# Fitting a helical minibinder to an anti-sigma factor antagonist

This site on an anti-sigma factor antagonist from Micromonosporaceae posed a problem of mixed chemistry. Exposed nonpolar side chains lay among hydroxyl groups and charges of both signs, so a binder had to cover greasy surface without stranding polar groups away from water. Every structure and binding change described here came from computation, and none was measured.

Target sequence: MQLLIRQTESGTQVRFTLEGEIDLATVGDVRDAVIATLARSRPRSVVLDLALVTFIDSTGIGELVACHKAATVSGAELVLESLSPFVRRQIWATGLLGLFGLPTDSPLGDPDGVR

Starting binder, 94 residues: SVREAVRAFLEALRDNFGEIKRLNKEDKEEAARVFERLASAWERRAKRLREEYGEAAADAERQANRLAGIERELARLIREDVDAAGRKLDEVLA

A model of the two together, with the target as the first chain:
């Protein structure tokens, strides 16, 4: 299992393009890259581009939340982009789409939904 | 560490569990199936760790299976009594 991380900067935005699997073996690399960028560049926006992410497990989800918290403390907004249907469903089921500012659609319901 | 990652996940889940409680019955069933898939992924990882590293992976294997067990219990409770699922999370994190 491996993860490729590429980083680009544009103005006050830093974009991380992730490729592969986000799991226990690889989440440390994501966290370290995000933390280093927050400390070094102090961006206003951090984008995690997940278009090429094929798998995420519970630890991956937990670390994305930790990255989001670290960004908020640093004054940055961390967002996820280009989630595959599989990754989106994982984040949806754990109740975390709203944390990342994503539409809170369910497979069967309205984002503003009925209980 | 595995322990830290597991705790981070469970805390995030607890802090946002209201989203799961508000799901309709059909969406609760689908969420429960996702928790079962998350649990299965951890069970497969535990098996691979043991196969590759033997006894050196014993602690990591135990933690992976612990998270899998929690996720399977949450799946069951989400289907049967979602408020109890929330209480289970509080107990695990206490």
């Amino acid at each position: 299992m491996q993860l490729l991380i590429r980083q680009t900067e544009s103005g006050t935005q830093v974009r991380f393009t992730l490729e592969g699997e986000i799991d226990l073996a690889t989440v440390g690399d994501v966290r370290d890259a995000v933390i280093a960028t927050l400390a070094r560049s102090r961006p206003r926006s951090v984008v995690l581009d997940l278009a090429l992410v094929t798998f995420i497990d519970s630890t991956g989800i937990g670390e994305l939340v930790a990255c989001h918290k670290a960004a908020t403390v640093s004054g940055a907004e961390l967002v996820l982009e280009s989630l595959s249907p599989f990754v989106r469903r994982q984040i949806w089921a754990t109740g975390l789409l709203g944390l990342f500012g994503l539409p809170t659609d369910s497979p069967l319901g309205d984002p503003d939904g009925v209980r | 560490s595995v322990r830290e990652a597991v705790r981070a996940f469970l805390e995030a889940l607890r802090d946002n569990f209201g989203e799961i409680k508000r799901l309709n019955k059909e969406d609760k069933e689908e969420a429960a199936r996702v928790f079962e898939r998350l649990a299965s992924a951890w069970e497969r990882r535990a098996k691979r760790l043991r196969e590759e590293y033997g006894e050196a992976a014993a602690d990591a294997e135990r933690q992976a299976n612990r998270l899998a067990g929690i996720e399977r219990e949450l799946a069951r409770l989400i289907r049967e009594d979602v408020d109890a699922a929330g209480r289970k999370l509080d107990e695990v994190l206490a």

The binder's first helix lay against target residues including I61, V65, T94 and L96. Its second helix ran from target W92 toward F55 and L24, and its third reached target S58. Each step made one or more substitutions in the current lead, the best design up to that point.

## The surface around target W92 and L96

Following D27E/V34M, both in helix 2, predicted binding was essentially unaltered. Binder D27 had rested against target W92 and hydrogen-bonded to S106; glutamate kept both interactions and added packing against S106 and L108. Methionine retained the valine's contacts with target R89, Q90 and A93 and also reached F86. The starting design remained the current lead.

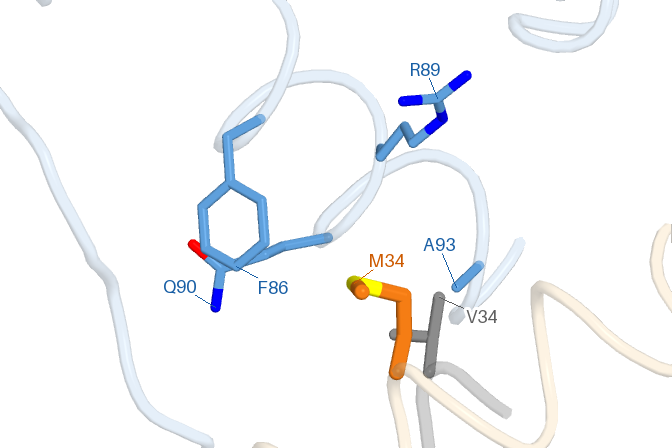
V34M beside target F86, R89, Q90 and A93, with the old side chain gray, the new one orange and target residues blue, as in all close-ups. Only one of the repeated predictions is pictured each time, with dashes for its possible hydrogen bonds; the description keeps to bonds found in a majority of the models.

D27E alone was predicted to be favorable and became the current lead. The extra methylene probably let the acid lie along target S106 and L108 while keeping its hydrogen bond. Elsewhere, binder R45 gained contact with target L24. By comparison, V34M appeared to have cancelled this benefit in the previous step.

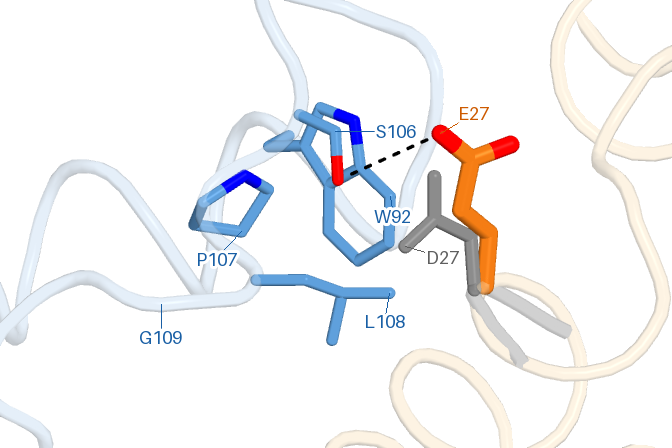
D27E with target W92, S106, P107, L108 and G109.

Binding-wise, the V34N/R37P variant was severely impaired in the prediction. Asparagine lost the valine's contact with target Q90, which the proline only grazed, although binder R37's like-charge approach to target R89 was gone. Binder E30 and F35 lost packing against target R89 and T94, respectively. Proline may have disturbed helix 2, but the effects of the two substitutions could not be separated.

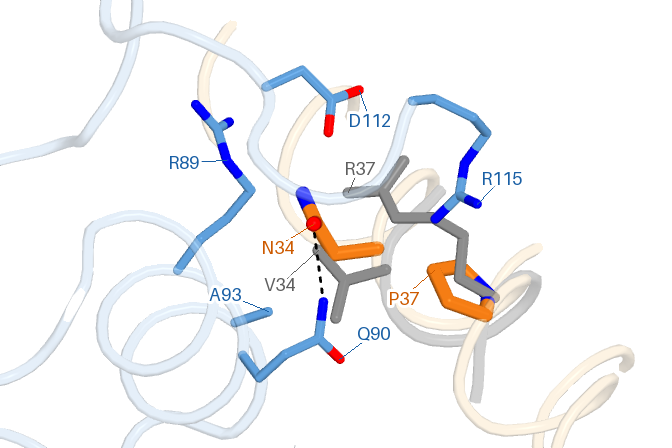
V34N/R37P near target R89, Q90 and A93.

L23S, placed in the current lead, seemed unfavorable to modelled binding. From the loop after helix 1, the leucine had leaned on target W92, whereas serine made no lasting contact. A short polar side chain was presumably a poor cover for the indole ring, and new packing between binder W42 and target S58 did not compensate.

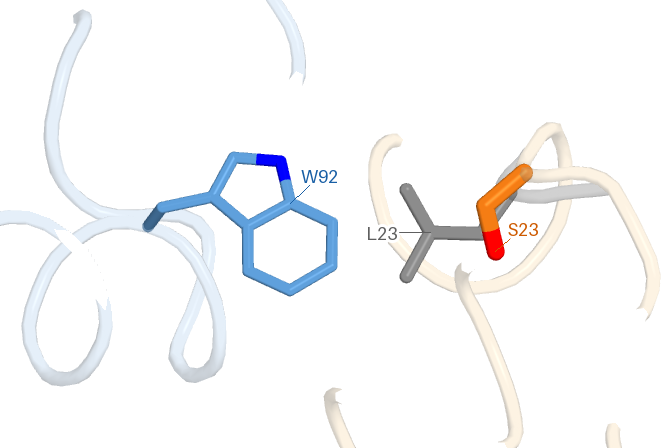
L23S beside target W92.

Had N16L been adopted, predicted binding would have fallen far below that of the current lead. In helix 1, leucine kept the asparagine's contact with target L96 and added L99. Binder L49 gained target L24, while binder A31 lost target W92. These contacts did not explain so large a loss.

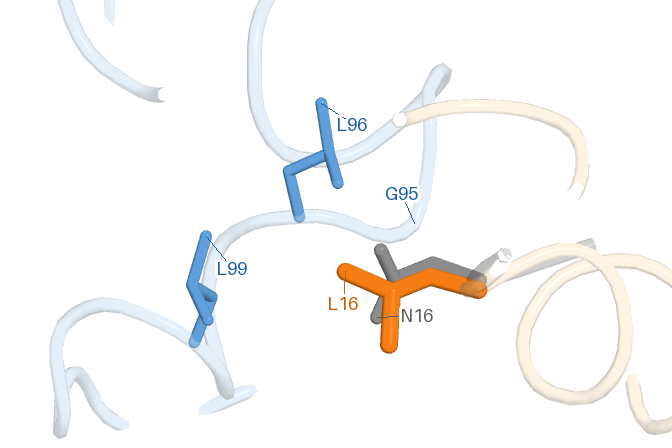
N16L with target G95, L96 and L99.

The A31L variant's affinity was estimated to be lower than that of the current lead. This helix 2 alanine had fitted against target W92 and A93; leucine kept only A93, and the binder shifted. Helix 1 gave up contacts with target V65 and L96 for new ones with T94, A93 and the W92 backbone. The space probably could not take a larger side chain without rearrangement.

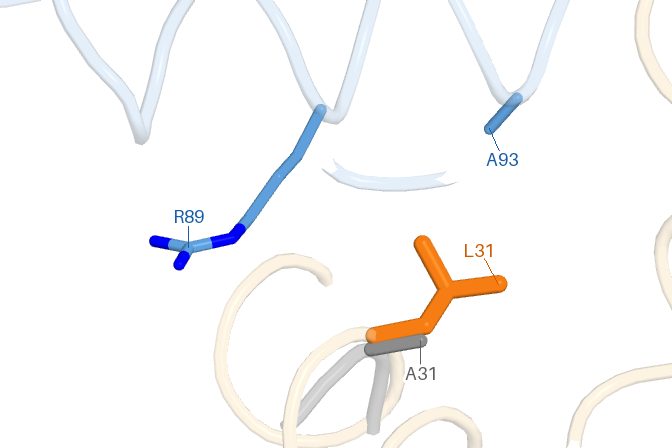
A31L near target R89 and A93, with the old binder laid onto the new pose.

Following E26Q, near the start of helix 2, computed binding was about the same. Glutamine settled against target L108, which glutamate had only brushed, while binder A12 lost target L96. The charge appeared dispensable here, and the current lead still carried D27E alone.

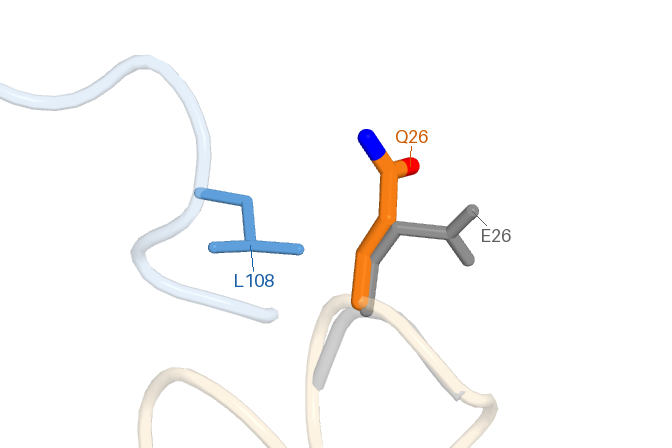
E26Q beside target L108.

## The charged borders of the site

R37E/E71L was predicted to be unfavorable. Reversing the charge at binder position 37 turned a likely repulsion from target R89 into a salt bridge, but leucine in helix 3 removed E71's hydrogen bond to target S58. Binder A12 and E30 also lost packing against target L96 and R89, respectively. The lost hydrogen bond may have outweighed the new ion pair, though neither substitution was tried alone.

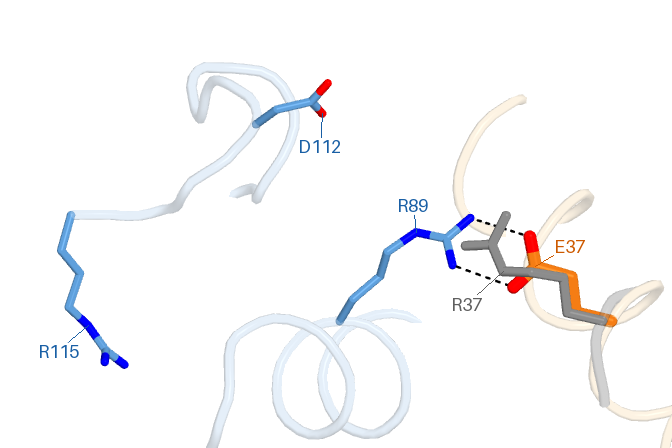
R37E with target R89, D112 and R115.

In modelled binding, the E27D/R45A variant was greatly impaired. The shorter aspartate lost target S106 and L108 and scarcely reached W92. Farther along helix 2, alanine gave up R45's salt bridge to target D23 and its packing against L24. Undoing D27E plausibly explained part of the drop, and losing the arginine may have deepened it.

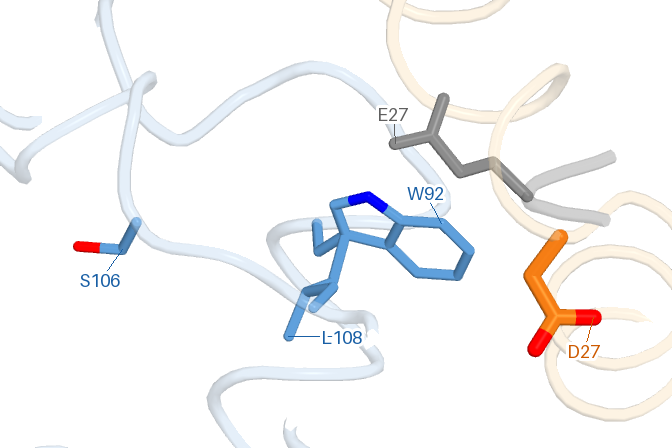
E27D with target W92, S106 and L108.

R45K seemed inconsequential for predicted binding and was not kept. Lysine preserved the salt bridge to target D23 but lost the contact with L24. This suggested that a positive charge mattered more here than arginine's particular shape.

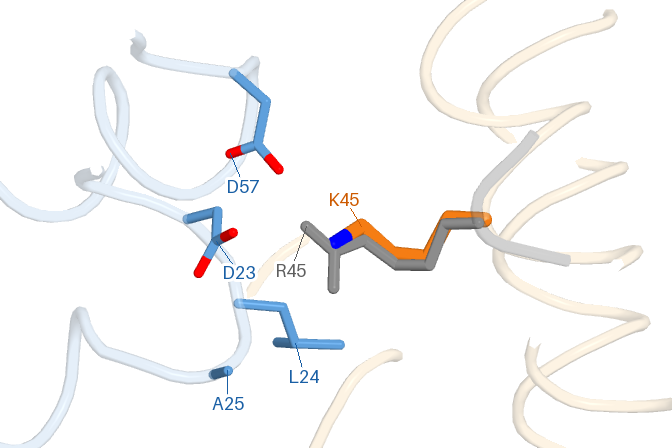
R45K near target D23, L24, A25 and D57.

With A8K in place, the current lead was outperformed in predicted binding, and this variant replaced it. The helix 1 alanine had only skimmed target G62, whereas lysine formed a salt bridge with target E63. That attraction apparently outweighed both the nearby positive charge of target R31 and the loss of binder A12's contact with target L96.

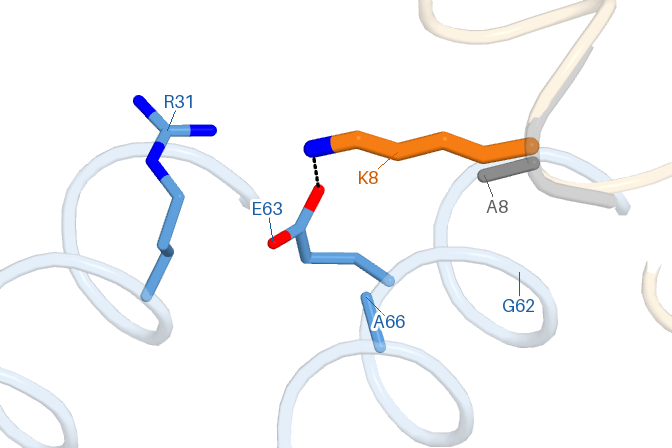
A8K among target R31, G62, E63 and A66.

## The helix at target S58 and the surrounding interface

The K8A/W42V variant's affinity was estimated to be higher than that of the current lead, and it was carried forward. Restoring alanine traded the bridge to target E63 for contact with G62. In helix 2, tryptophan had covered target L24, D57 and T59 and hydrogen-bonded to S58; valine touched these only lightly. Binder E11 gained a salt bridge to target K69, and binder A12 and L38 gained target L96 and Q90, while some packing at target S106 and W92 disappeared.

This variant differed from the earlier D27E lead only by W42V, which pointed to the smaller side chain as the source of the gain. Despite its contacts, tryptophan may have kept the helices from seating well.

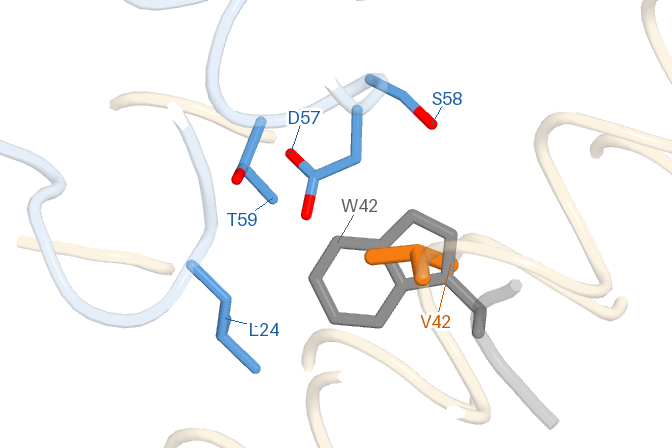
W42V with target L24, D57, S58 and T59.

E27L was computed to be strongly unfavorable. The binder's glutamate had lain against target W92 and L108 and hydrogen-bonded to S106, a bond that a leucine side chain cannot make. The variant could not be placed reliably on the target, so this explanation remained tentative.

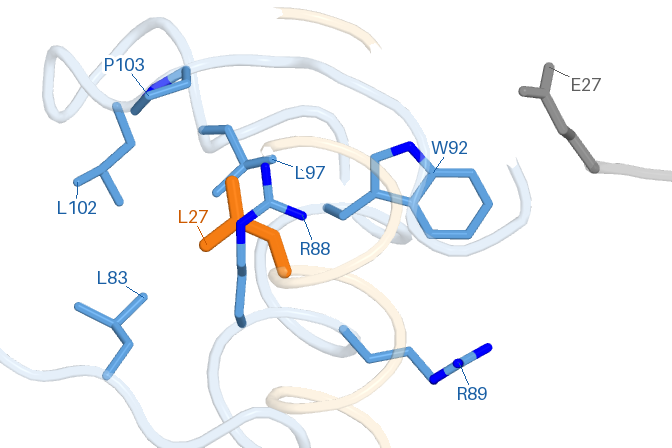
E27L laid onto the earlier design's pose, with target residues including R88, R89, W92 and L97.

As a predicted binder, the F9S/V42A variant was impaired. From helix 1, F9 had spanned target S58, I61 and T94; serine kept only S58, and alanine lost the valine's light contacts. Other packing was reshuffled, and the bridge from binder E11 to target K69 disappeared. Losing the aromatic ring was a plausible cause, though this step did not isolate it.

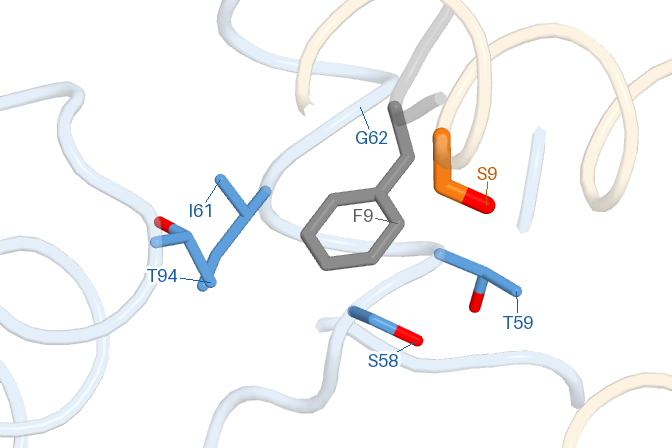
F9S with target S58, T59, I61, G62 and T94.

I20L, late in helix 1, appeared to make little difference to computed binding and was not retained. Both isomers rested against target T94, suggesting that either branching pattern fitted. Added contacts from binder A31 to target W92 and from binder L38 to target S58 brought no clear advantage.

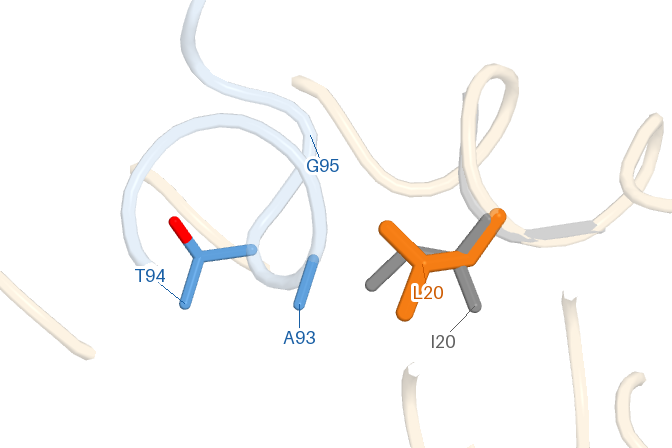
I20L beside target A93, T94 and G95.

Had L49I gone ahead, it would have roughly matched the current lead in predicted binding. Either side chain in helix 2 covered target L24 and A25, as might be expected of similarly sized nonpolar groups. Binder L38 exchanged target Q90 for S58, and the current lead kept L49.

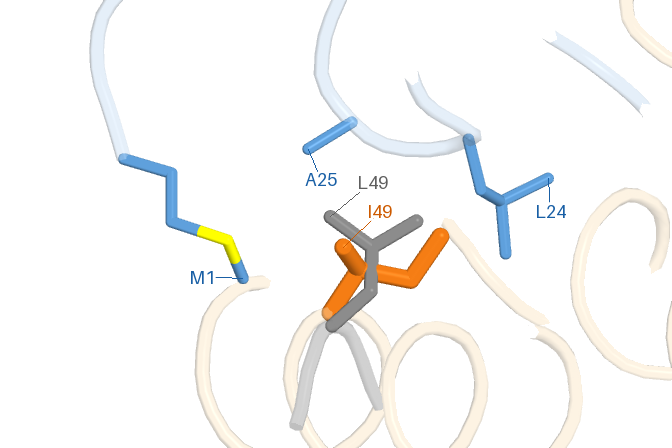
L49I with target M1, L24 and A25.

The E52D variant's affinity was estimated to be close to that of the current lead, which stayed in place. Neither acid at this helix 2 position made a persistent contact with the target, so shortening it probably had little to disturb.

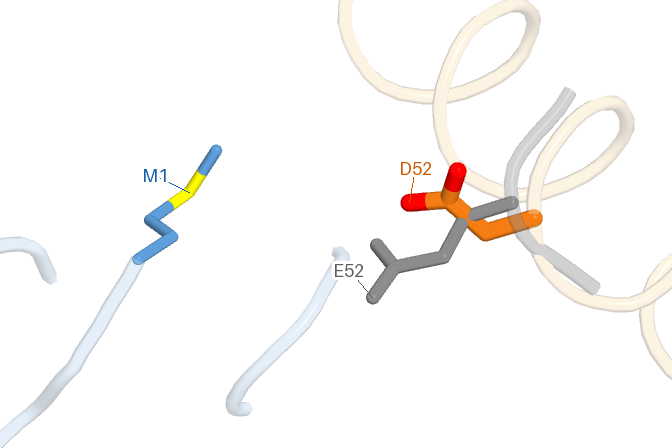
E52D shown with target M1.

Following N16M, modelled binding was effectively unchanged, and asparagine was retained. Both side chains contacted target L96; elsewhere, binder E27 regained packing against target S106, and binder L38 moved from target Q90 to S58. Leucine's poor result here may therefore have reflected its branched shape more than its hydrophobicity, although it was tried in an earlier lead.

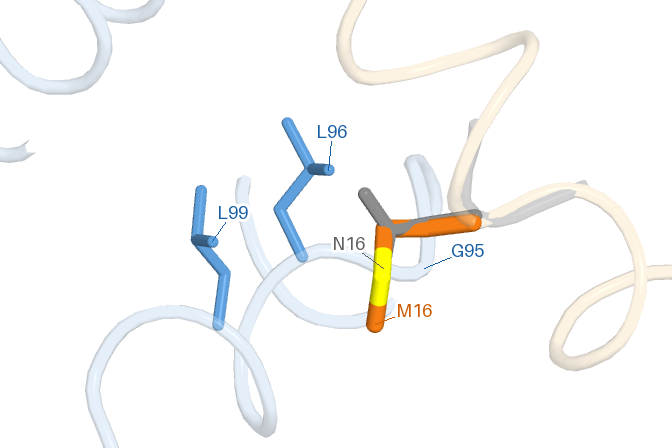
N16M with target G95, L96 and L99.

L67K, in helix 3, was predicted to be highly unfavorable. Leucine had only brushed target S58 and T59, whereas lysine pressed against S58 and hydrogen-bonded to its side chain and backbone. Binder A5 and A8 lost target T59 and G62, respectively. The new bonds may not have repaid the cost of partly burying a charge and loosening helix 1.

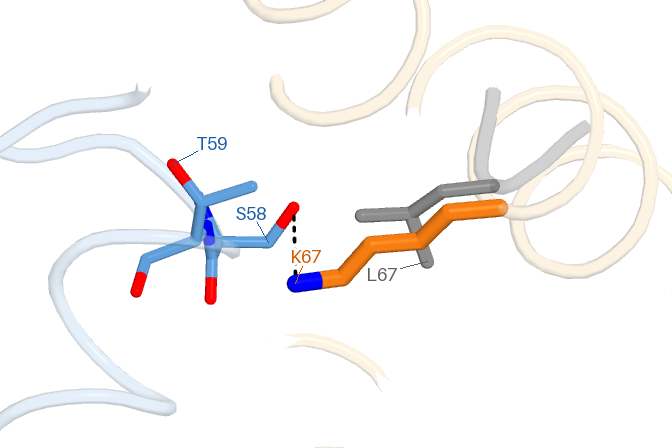
L67K beside target S58 and T59.

## The interface as a whole

The best design carried D27E/W42V relative to the start. It was predicted to bind far better than the starting binder, and its interface was modelled with confidence.

Final sequence: SVREAVRAFLEALRDNFGEIKRLNKEEKEEAARVFERLASAVERRAKRLREEYGEAAADAERQANRLAGIERELARLIREDVDAAGRKLDEVLA

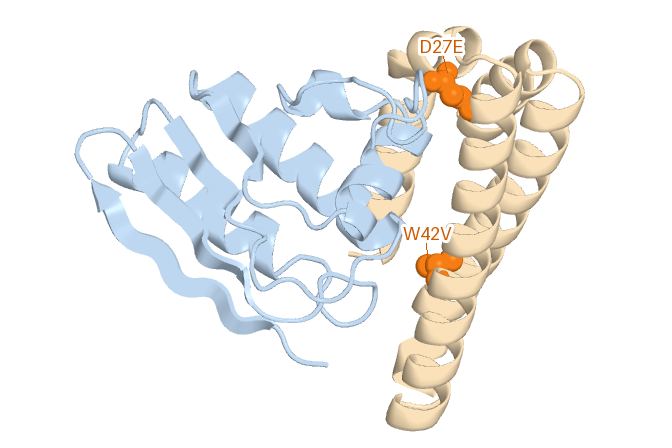
The whole final complex, with the target pale blue, the binder pale orange and side chains that differ from the start as orange spheres.

The predictions favored a binder with glutamate at position 27, long enough to lie along target W92 and L108 and able to hydrogen-bond to S106. Nearby on the binder, they favored leucine at 23 and a small alanine at 31, while valine was preferred to tryptophan at 42. Paired substitutions gave less direct support for an aromatic ring at 9, valine at 34, a positive charge at 45 facing target D23, and a hydrogen-bonding side chain at 71 facing target S58. Binder positions 20 and 49 accepted either leucine or isoleucine, and lysine at 8 helped while W42 was present.

The predictions argued against leucine at binder positions 16, 27 and 31, serine at 23, lysine at 67, and probably proline within helix 2. Overall, they favored side chains sized to let the whole binder settle against the target, even where a bulkier choice made more local contact.